Side-chain replacements in a minibinder against HrcA

An exposed isoleucine on a β-strand marks the site considered here on HrcA, the heat-inducible transcription repressor from Actinomycetota. Valines and leucines extend this nonpolar surface, and charged residues border it.

Target sequence: MGAVATDPTAAAPELDERKAAVLLAVVRAYVRVGEPVGSRSVVDEAGLSVSSATVRNEMAALEEAGYISHPHTSAGRIPTDKGYRFFVDALRGQTSADPDVSAEQVALLDDLLAGATDLEDLLHKATTALSRLTRFAGLVAAPRLDRSRLKHIELVQLAPATILAVAIADTGRVTKRMVELAEPLAEVDVQRARHAINAAATGLRGHDAPDAISGLSAGAPSELTELIERVAEAVRSGVADPDTRSRGLFVGGTSALAAEGQFARLEQVKRVYETLEEQVVVLQVLQDALADADPGVRIGAELPLRELEACAIVASSYDAPSESAGQIGVLGPSRMDYRATLGAVRAVADTLERAIAGMTGTGPSRTADRLRATNLSAPDEQR

The starting binder has 64 residues and meets the site with two helices.

Starting sequence: DDDDDDLRFLLLVIRFVVSEIFKYFPYLLRNNGGDDDEIFREMKKIIVKVVRRLFRDFLERRRR

The predicted pose of the binder on its target:
């Protein structure tokens, strides 16, 4: 016999076992079919041994508690954002070994990510993979350049006073800058600078490398001072430049948002498109979704922007070398298959981690890999 | 292994740097009055220098 909560000032109690089972069945049925859910459908979906009349009473209680609602033109019920939140929290109590990603989908994912030529191509393909697996917009943030360790700085003399500086990190992040010198340099002097710069900066994080490069100026021949300082500035600008940060943000598959009546109104689709065109919003949404949990989910009003109140986001971090993790996720309507979507996002994150390691010859952080695997396999933490 | 990882990174660097040279070099030469054949020859010279240097650095690293 459960306790009766009659105190009007008490915090709302957790749902009892039957109400929880009914709510989960309503969410599953609505996600599957897209039609308001009746009590018979709930009985069928949950495999409950009680009458439709009992289920109707439980649904009425759930509606009173705000987990489901009655559309004006239908006898059935649909989940509210509160209902979806309960469903997602219940999923977190389950193992990360969810079988919702089929072998066919894994093969598709491997095919989509295979053959990527550089990090940007890989991350773009990852947005496509996310969109094809989920039918939503794919969002990807590259590993942070400021935390990535520089692995090589190349100086290409294109003309006597024109140097292309390319800094390549262990994550595959790259920054490049054309340097115009006041005075031309001999090729041998450019190569002397290149050697010294690499000796000072290789192995340092992007935010530390510029000062190490600038530090070479004090002991350098005077003819190299400008080149050294301009390379330091190129790396510094690459780390801090808003355009470079924006180039680390990828959105794909936004056309899927318009398909199959994903949203009830065309105005909602337009609003989402316009919002996602601002790449700073993409980063904000991904970081916000991961602020409290990884993987993270935001539903409706939980998102940081009113323009996205009809949406949900499912996000995960992915590991990259030097603890410079990136983020991935999908954005779609609140009515989504959260179990399948969480599985798809995890699968793309795992494949992306492997692809980055294979591309750069460096592995992701092993600590983050152990924590990710432990958290996904810890069923009590997923309640 | 480590040797395979270093080779993969070398190839990544070569691919990226060569791609960047192809993007920028034609614009530089056209602004200075070069023709397509001259642009291509100068680009090839620069690419050969960079690739040779990168391989030399790679081989020297393996000896250490």
């Amino acid at each position: 016999m459960g306790a009766v909560a009659t105190d009007p000032t008490a915090a709302a109690p957790e749902l009892d076992e039957r109400k929880a089972a009914v709510l989960l069945a309503v969410v599953r049925a609505y996600v599957r079919v897209g039609e308001p859910v009746g009590s018979r459908s709930v009985v069928d979906e949950a495999g409950l041994s009680v009458s439709s009349a009992t289920v109707r009473n439980e649904m009425a209680a759930l509606e009173e508690a705000g987990y489901i609602s009655h559309p004006h033109t239908s006898a059935g019920r649909i989940p509210t954002d509160k209902g979806y939140r309960f469903f997602v929290d219940a999923l977190r109590g389950q193992t990360s070994a969810d079988p919702d990603v089929s072998a066919e989908q894994v093969a598709l994912l491997d095919d989509l990510l295979a053959g990527a030529t550089d990090l940007e191509d890989l991350l773009h393909k990852a947005t496509t993979a996310l969109s094809r697996l989920t039918r939503f917009a794919g969002l990807v943030a590259a590993p942070r350049l400021d935390r990535s360790r520089l692995k090589h700085i190349e100086l290409v003399q294109l003309a006597p006073a024109t140097i292309l500086a390319v800094a390549i990190a262990d994550t595959g992040r790259v920054t490049k800058r054309m340097v115009e010198l006041a005075e031309p340099l001999a090729e041998v002097d450019v190569q002397r600078a290149r050697h010294a710069i690499n000796a000072a900066a290789t192995g340092l994080r992007g935010h530390d490398a510029p000062d190490a490069i600038s530090g070479l100026s004090a002991g350098a021949p005077s003819e190299l001072t400008e080149l050294i300082e301009r390379v330091a500035e190129a790396v510094r600008s690459g780390v801090a430049d808003p355009d470079t940060r924006s180039r680390g943000l990828f959105v794909g598959g936004t056309s899927a948002l318009a398909a199959e009546g994903q949203f009830a109104r065309l105005e909602q689709v337009k609003r989402v498109y316009e919002t996602l065109e601002e790449q700073v919003v993409v980063l904000q949404v991904l970081q916000d979704a991961l602020a409290d949990a990884d993987p993270g989910v935001r539903i409706g009003a939980e998102l940081p922007l009113r323009e996205l109140e009809a949406c949900a986001i499912v996000a995960s971090s992915y590991d990259a070398p030097s603890e410079s993790a990136g983020q991935i996720g999908v954005l779609g309507p609140s009515r989504m298959d959260y179990r399948a979507t969480l599985g798809a996002v995890r699968a793309v994150a795992d494949t992306l981690e492997r692809a980055i390691a294979g591309m750069t010859g460096t592995g992701p952080s092993r600590t983050a890999d152990r924590l990710r695997a432990t958290n996904l396999s810890a069923p009590d933490e997923q309640r | 292994d480590d040797d395979d990882d270093d080779l993969r990174f070398l190839l990544l660097v070569i691919r990226f740097v060569v791609s960047e040279i192809f993007k920028y070099f034609p614009y530089l030469l056209r602004n200075n009055g070069g023709d397509d054949d001259e642009i291509f020859r100068e680009m090839k010279k620069i690419i050969v220098k960079v690739v040779r240097r990168l391989f030399r650095d790679f081989l020297e690293r393996r000896r250490r």

On binder helix 1, F9 and V13 rest against that isoleucine, target I168, while E20 pairs with target K176. Helix 2 places I46 and V50 against target L158 and V156, and its K49, R53 and D57 form salt bridges with target E187, E154 and R194, respectively.

All structures and effects on binding reported here come from computation, not experiment. Each step makes one or more replacements in the template, meaning the best design so far.

Step 1. Against the template, R53->S is predicted to give a poorer binder. The arginine, on helix 2, forms a salt bridge with target E154 and a hydrogen bond with Q191, and it lies against R194 despite their shared positive charge. Serine trades these for a hydrogen bond to R194, and binder R8 and F9 lose their contacts with target G358 and T360. The new bond apparently fails to offset the combined losses, and R53 stays.

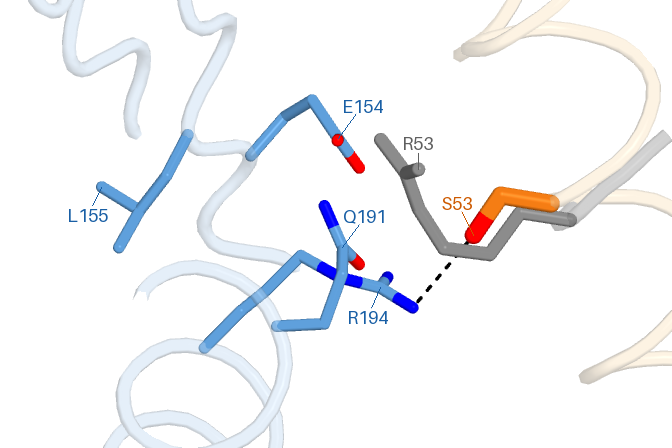
Binder replacement R53->S, with the old side chain in gray, the new one in orange, and target E154, L155, Q191 and R194 in blue. Only one of the repeated predictions is pictured each time, with dashes for its possible hydrogen bonds; the text counts only contacts that most of the models share.

Step 2. For F40->I, the computed verdict is neutral. Neither side chain at this helix 2 position makes steady contact with the target, which may explain the tolerance. The hydrogen bond from binder R8 to the backbone of target G358 disappears without evident cost. The template keeps F40.

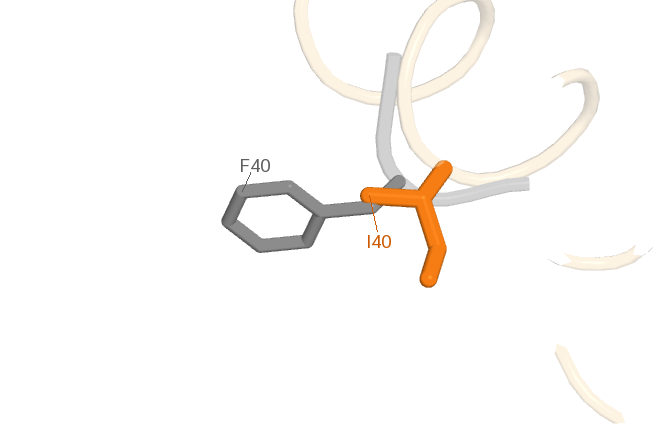
Binder replacement F40->I, with no target residue near enough to be drawn.

Step 3. D5->N, when compared with the template, produces equivalent predicted binding. The aspartate, early in helix 1, touches target G361 in a loop. Asparagine keeps that contact and adds a hydrogen bond to the glycine's backbone, while binder R8 and F9 let go of target G358 and T360. These changes may cancel, and the replacement is not retained.

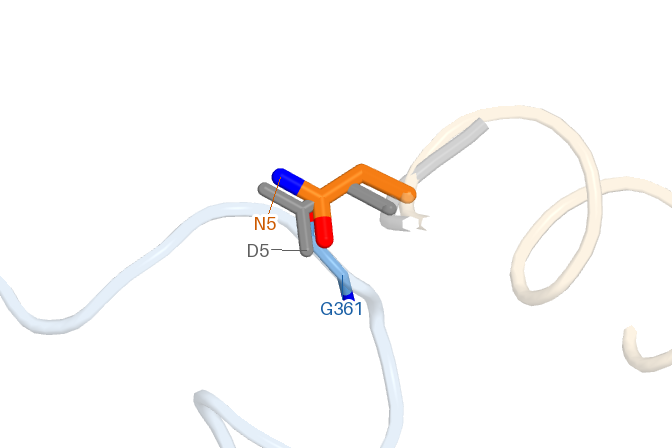
Binder replacement D5->N beside target G361.

Step 4. What L54->M does to modelled binding is leave it as is. Leucine on helix 2 leans on target H152, whereas the more flexible methionine lies against E154. One contact along the strand seems about as useful as the other, and the template is unchanged.

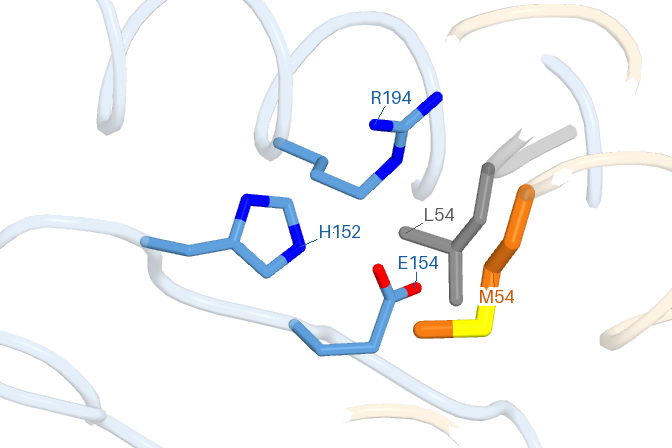
Binder replacement L54->M with target H152, E154 and R194.

Step 5. Against the template, V13->L with L54->Y is predicted to give a far poorer binder. Beforehand, binder V13 sits on target I168 and L54 on target H152. Afterward, the binder cannot be placed reliably, so no new contacts can be described. Both side chains grow, and crowding against the strands is plausible, but neither replacement is tested alone. Both are discarded.

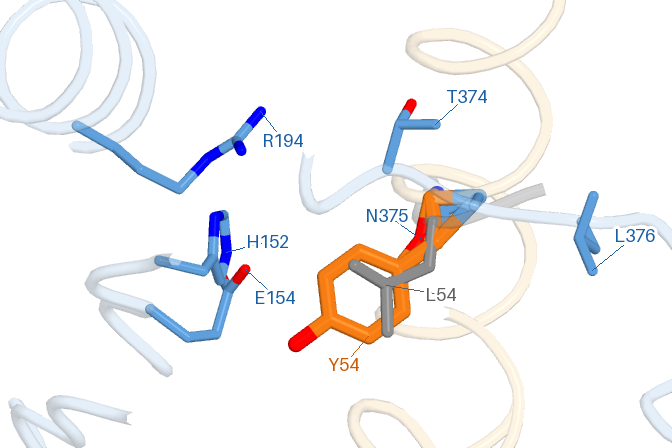
Binder replacement L54->Y with target residues including H152, E154 and R194.

Step 6. For L12->F with F16->Q, the computed verdict is a gain. On helix 1, L12 touches target M359 and T360, whereas F12 keeps M359 and reaches I168 and G172. One turn along, F16 rests on target V166 and V174, whereas Q16 meets I168 and V174. Binder R8 also gains contact with target G361, and E20 with target V166. The ring at position 12 may bridge the target's helix and strands, with the slimmer glutamine leaving it room, although their contributions cannot be separated. Both replacements enter the template.

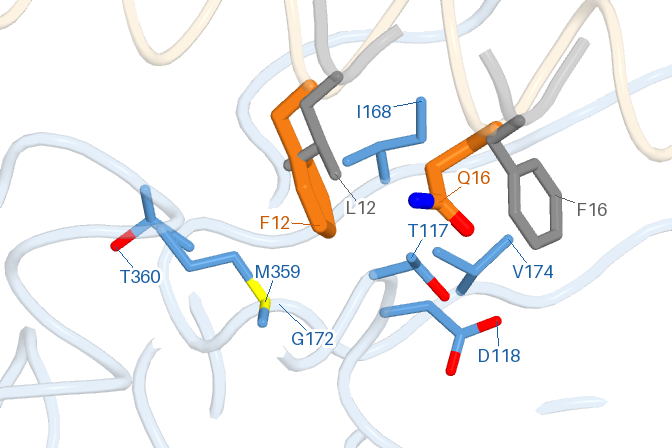
Binder replacements L12->F and F16->Q with target residues including I168, G172, V174, M359 and T360.

Step 7. D1->W with K23->Y, when compared with the template, produces equivalent predicted binding. Position 1, in the binder's terminal loop, has no lasting target contact as either residue. On helix 1, tyrosine removes the positive charge that K23 holds near target K176 but finds no steady partner. Binder L28 newly touches target L158. Neither this contact nor the relief of possible repulsion yields a net benefit, and the pair is dropped.

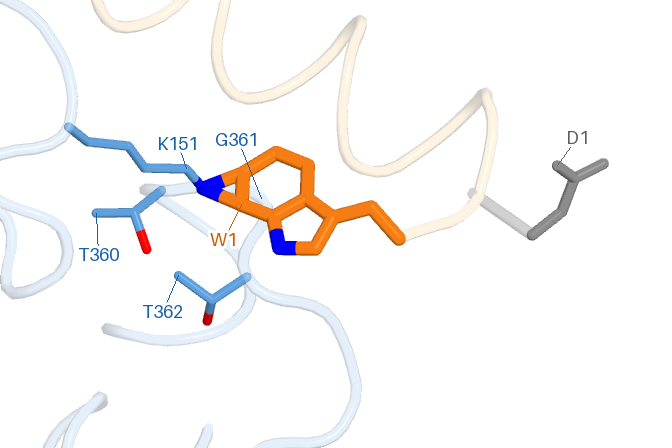
Binder replacement D1->W, with the old binder laid onto the new pose, near target K151, T360, G361 and T362.

Step 8. What F9->M and K23->R are expected to do to binding is leave it about the same. The F9 ring on helix 1 touches target K151, H152, I168 and T360, while methionine retains only K151 and T360. Arginine at position 23 preserves the like charge near target K176. The contacts do not explain why the reduced packing carries no clear penalty. Neither replacement is kept.

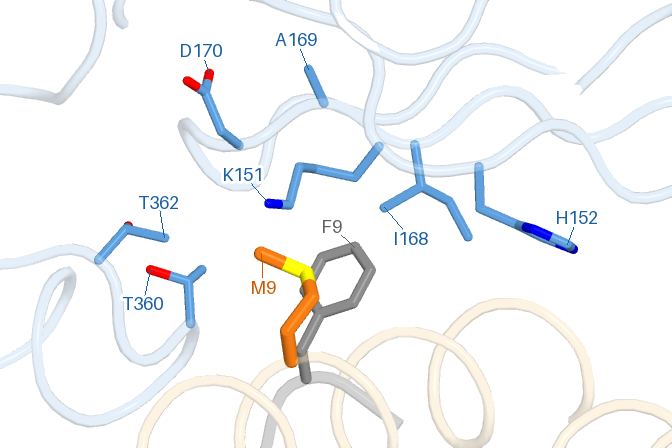
Binder replacement F9->M with target residues including K151, H152, I168 and T360.

Step 9. Against the template, which now carries F12 and Q16, D5->N is predicted to give an equally good binder. Both side chains touch target G361, and this time asparagine adds no hydrogen bond. The negative charge appears unimportant here, and D5 remains.

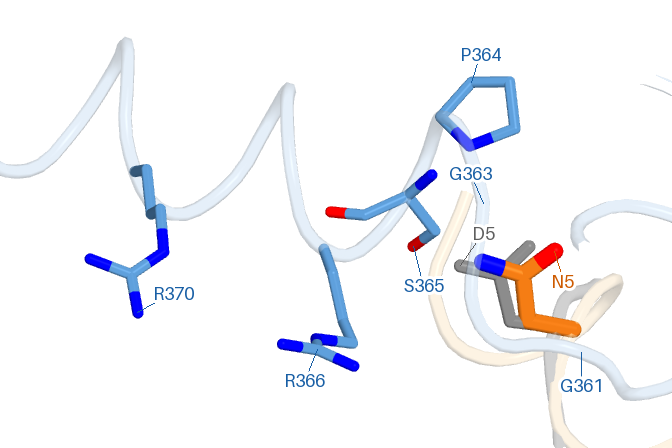
Binder replacement D5->N with target residues including G361, G363, P364 and R366.

Step 10. For R53->N, the computed verdict is neutral. Asparagine gives up the salt bridge to target E154 and the hydrogen bond to Q191, and only grazes E187, Q191 and R194. Elsewhere, binder R8 gains contact with target G358. The salt bridge thus looks dispensable in this template, perhaps because repulsion from target R194 offsets it, so its loss alone is a doubtful explanation for step 1. The template keeps R53.

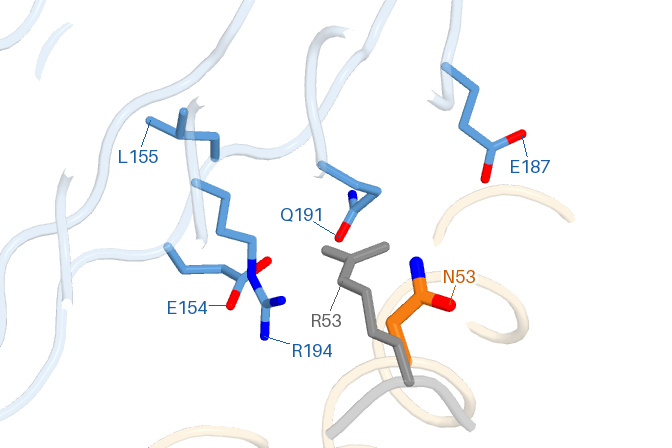
Binder replacement R53->N with target E154, L155, E187, Q191 and R194.

Step 11. P26->A, when compared with the template, produces tighter predicted binding. Neither residue has a steady contact with the target. Elsewhere, binder F12 gains target V174, E20 moves from target V166 to L164, and Y24 loses target L164. Proline lacks the backbone amide hydrogen used in helical hydrogen bonding, whereas alanine favors helices. The benefit may therefore be indirect, through a more regular helix 1 that settles differently on the strands. A26 is carried forward.

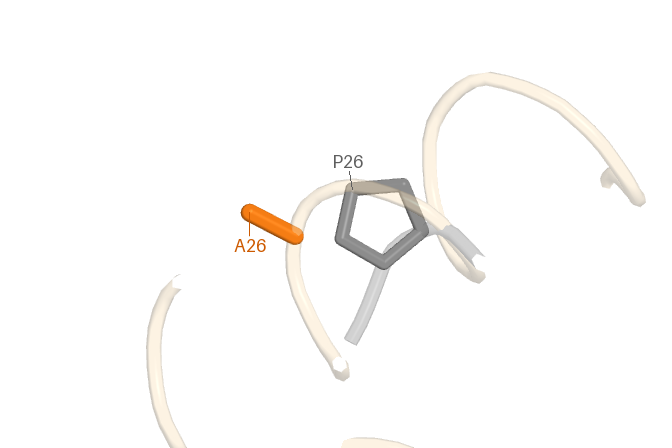
Binder replacement P26->A, with no target residue within drawing range.

Step 12. What D5->N does to modelled binding in the A26 template is leave it as is. Asparagine simply takes over the aspartate's contact with target G361. As in steps 3 and 9, these similarly sized side chains seem interchangeable, and the template stands.

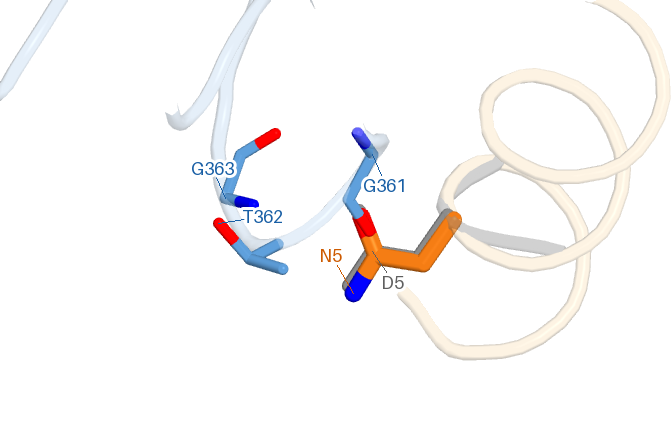
Binder replacement D5->N, with the old binder laid onto the new pose, beside target G361, T362 and G363.

Step 13. Against the template, D57->E is predicted to make the binder neither better nor poorer. Both acids on helix 2 form a salt bridge with target R194, suggesting that this pairing tolerates the extra length. Binder R53 loses a hydrogen bond to the backbone of target L155 with no apparent penalty. D57 is retained.

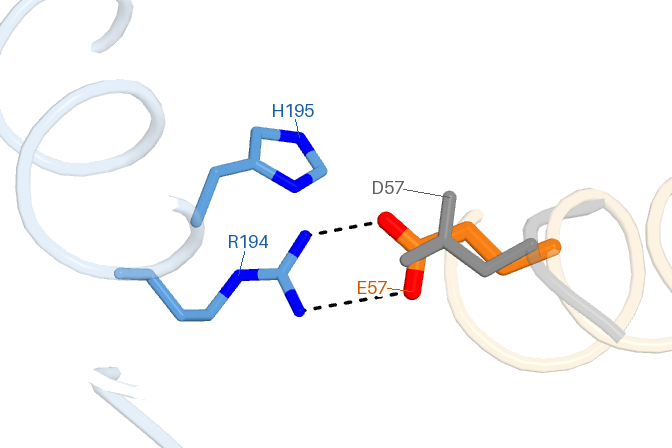
Binder replacement D57->E with target R194 and H195.

Step 14. For I21->T with K23->I, the computed verdict is a loss. On helix 1, I21 sits against target V156, while the smaller, more polar threonine touches L158 instead. Isoleucine at position 23 removes the charge near target K176 and makes no stable contact. Binder R8, V17 and R53 also lose their respective contacts with target G361, V166 and the L155 backbone. Because other changes at position 23 occur in neutral pairs, suspicion falls on I21->T, although this step does not isolate it. Both replacements are rejected.

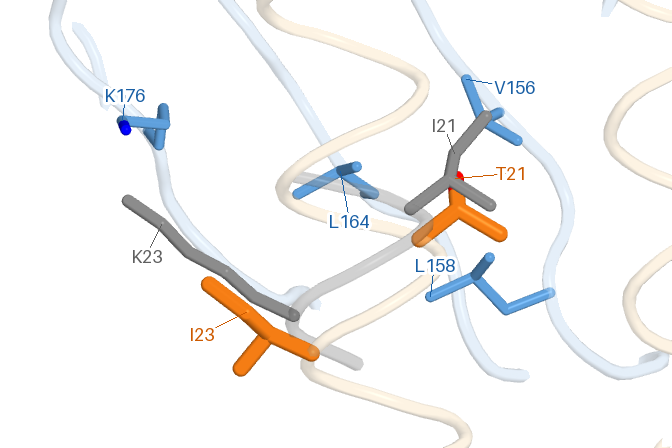
Binder replacements I21->T and K23->I with target V156, L158, L164 and K176.

Step 15. What I21->Y does to predicted binding is weaken it greatly. Tyrosine keeps the contact with target V156 and adds L158, but binder F9, F12 and V17 lose target H152, V174 and V166, respectively. The bulky ring may wedge helix 1 away from the strands, gaining a local contact at the expense of packing along the helix. Together with step 14, this suggests that position 21 needs a nonpolar side chain of moderate size. I21 stays.

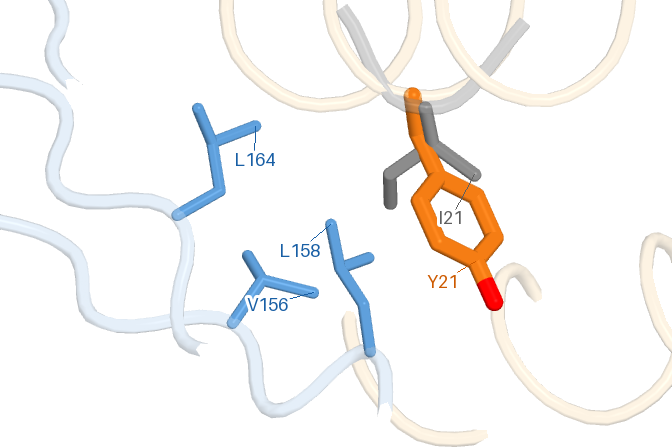
Binder replacement I21->Y with target V156, L158 and L164.

The best design overall carries L12->F, F16->Q and P26->A. It is predicted to bind far better than the starting design, and its interface is modelled with confidence.

Final sequence: DDDDDDLRFLLFVIRQVVSEIFKYFAYLLRNNGGDDDEIFREMKKIIVKVVRRLFRDFLERRRR

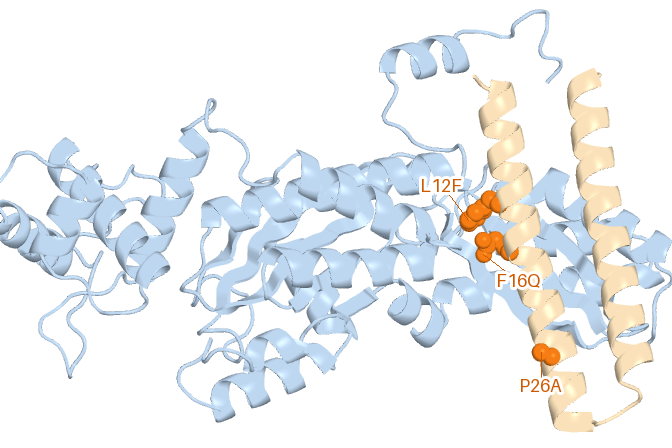
The final complex, with the target in pale blue, the binder in pale orange, and the changed side chains F12, Q16 and A26 as orange spheres.

The predictions favor a binder whose helix 1 lies closely along the target's nonpolar strands. Binder F9, F12, V13 and Q16 gather around target I168, with an aromatic residue at 12 and glutamine at 16 favored as a pair. Binder V17 and I21 continue the aliphatic packing onto target V166 and V156, and alanine is preferred to proline at 26. On helix 2, I46 and V50 add nonpolar contacts.

At the margins, binder E20, K49, R53 and D57 complement target K176, E187, E154 and R194. Either acid serves at 57, and position 53 tolerates asparagine, although serine fares worse in the starting design. The replacements tried at binder positions 1, 5, 23 and 40 bring no predicted gain. The predictions argue most strongly against tyrosine at 21 and against enlarging 13 and 54 together, and they also disfavor threonine at 21 paired with isoleucine at 23.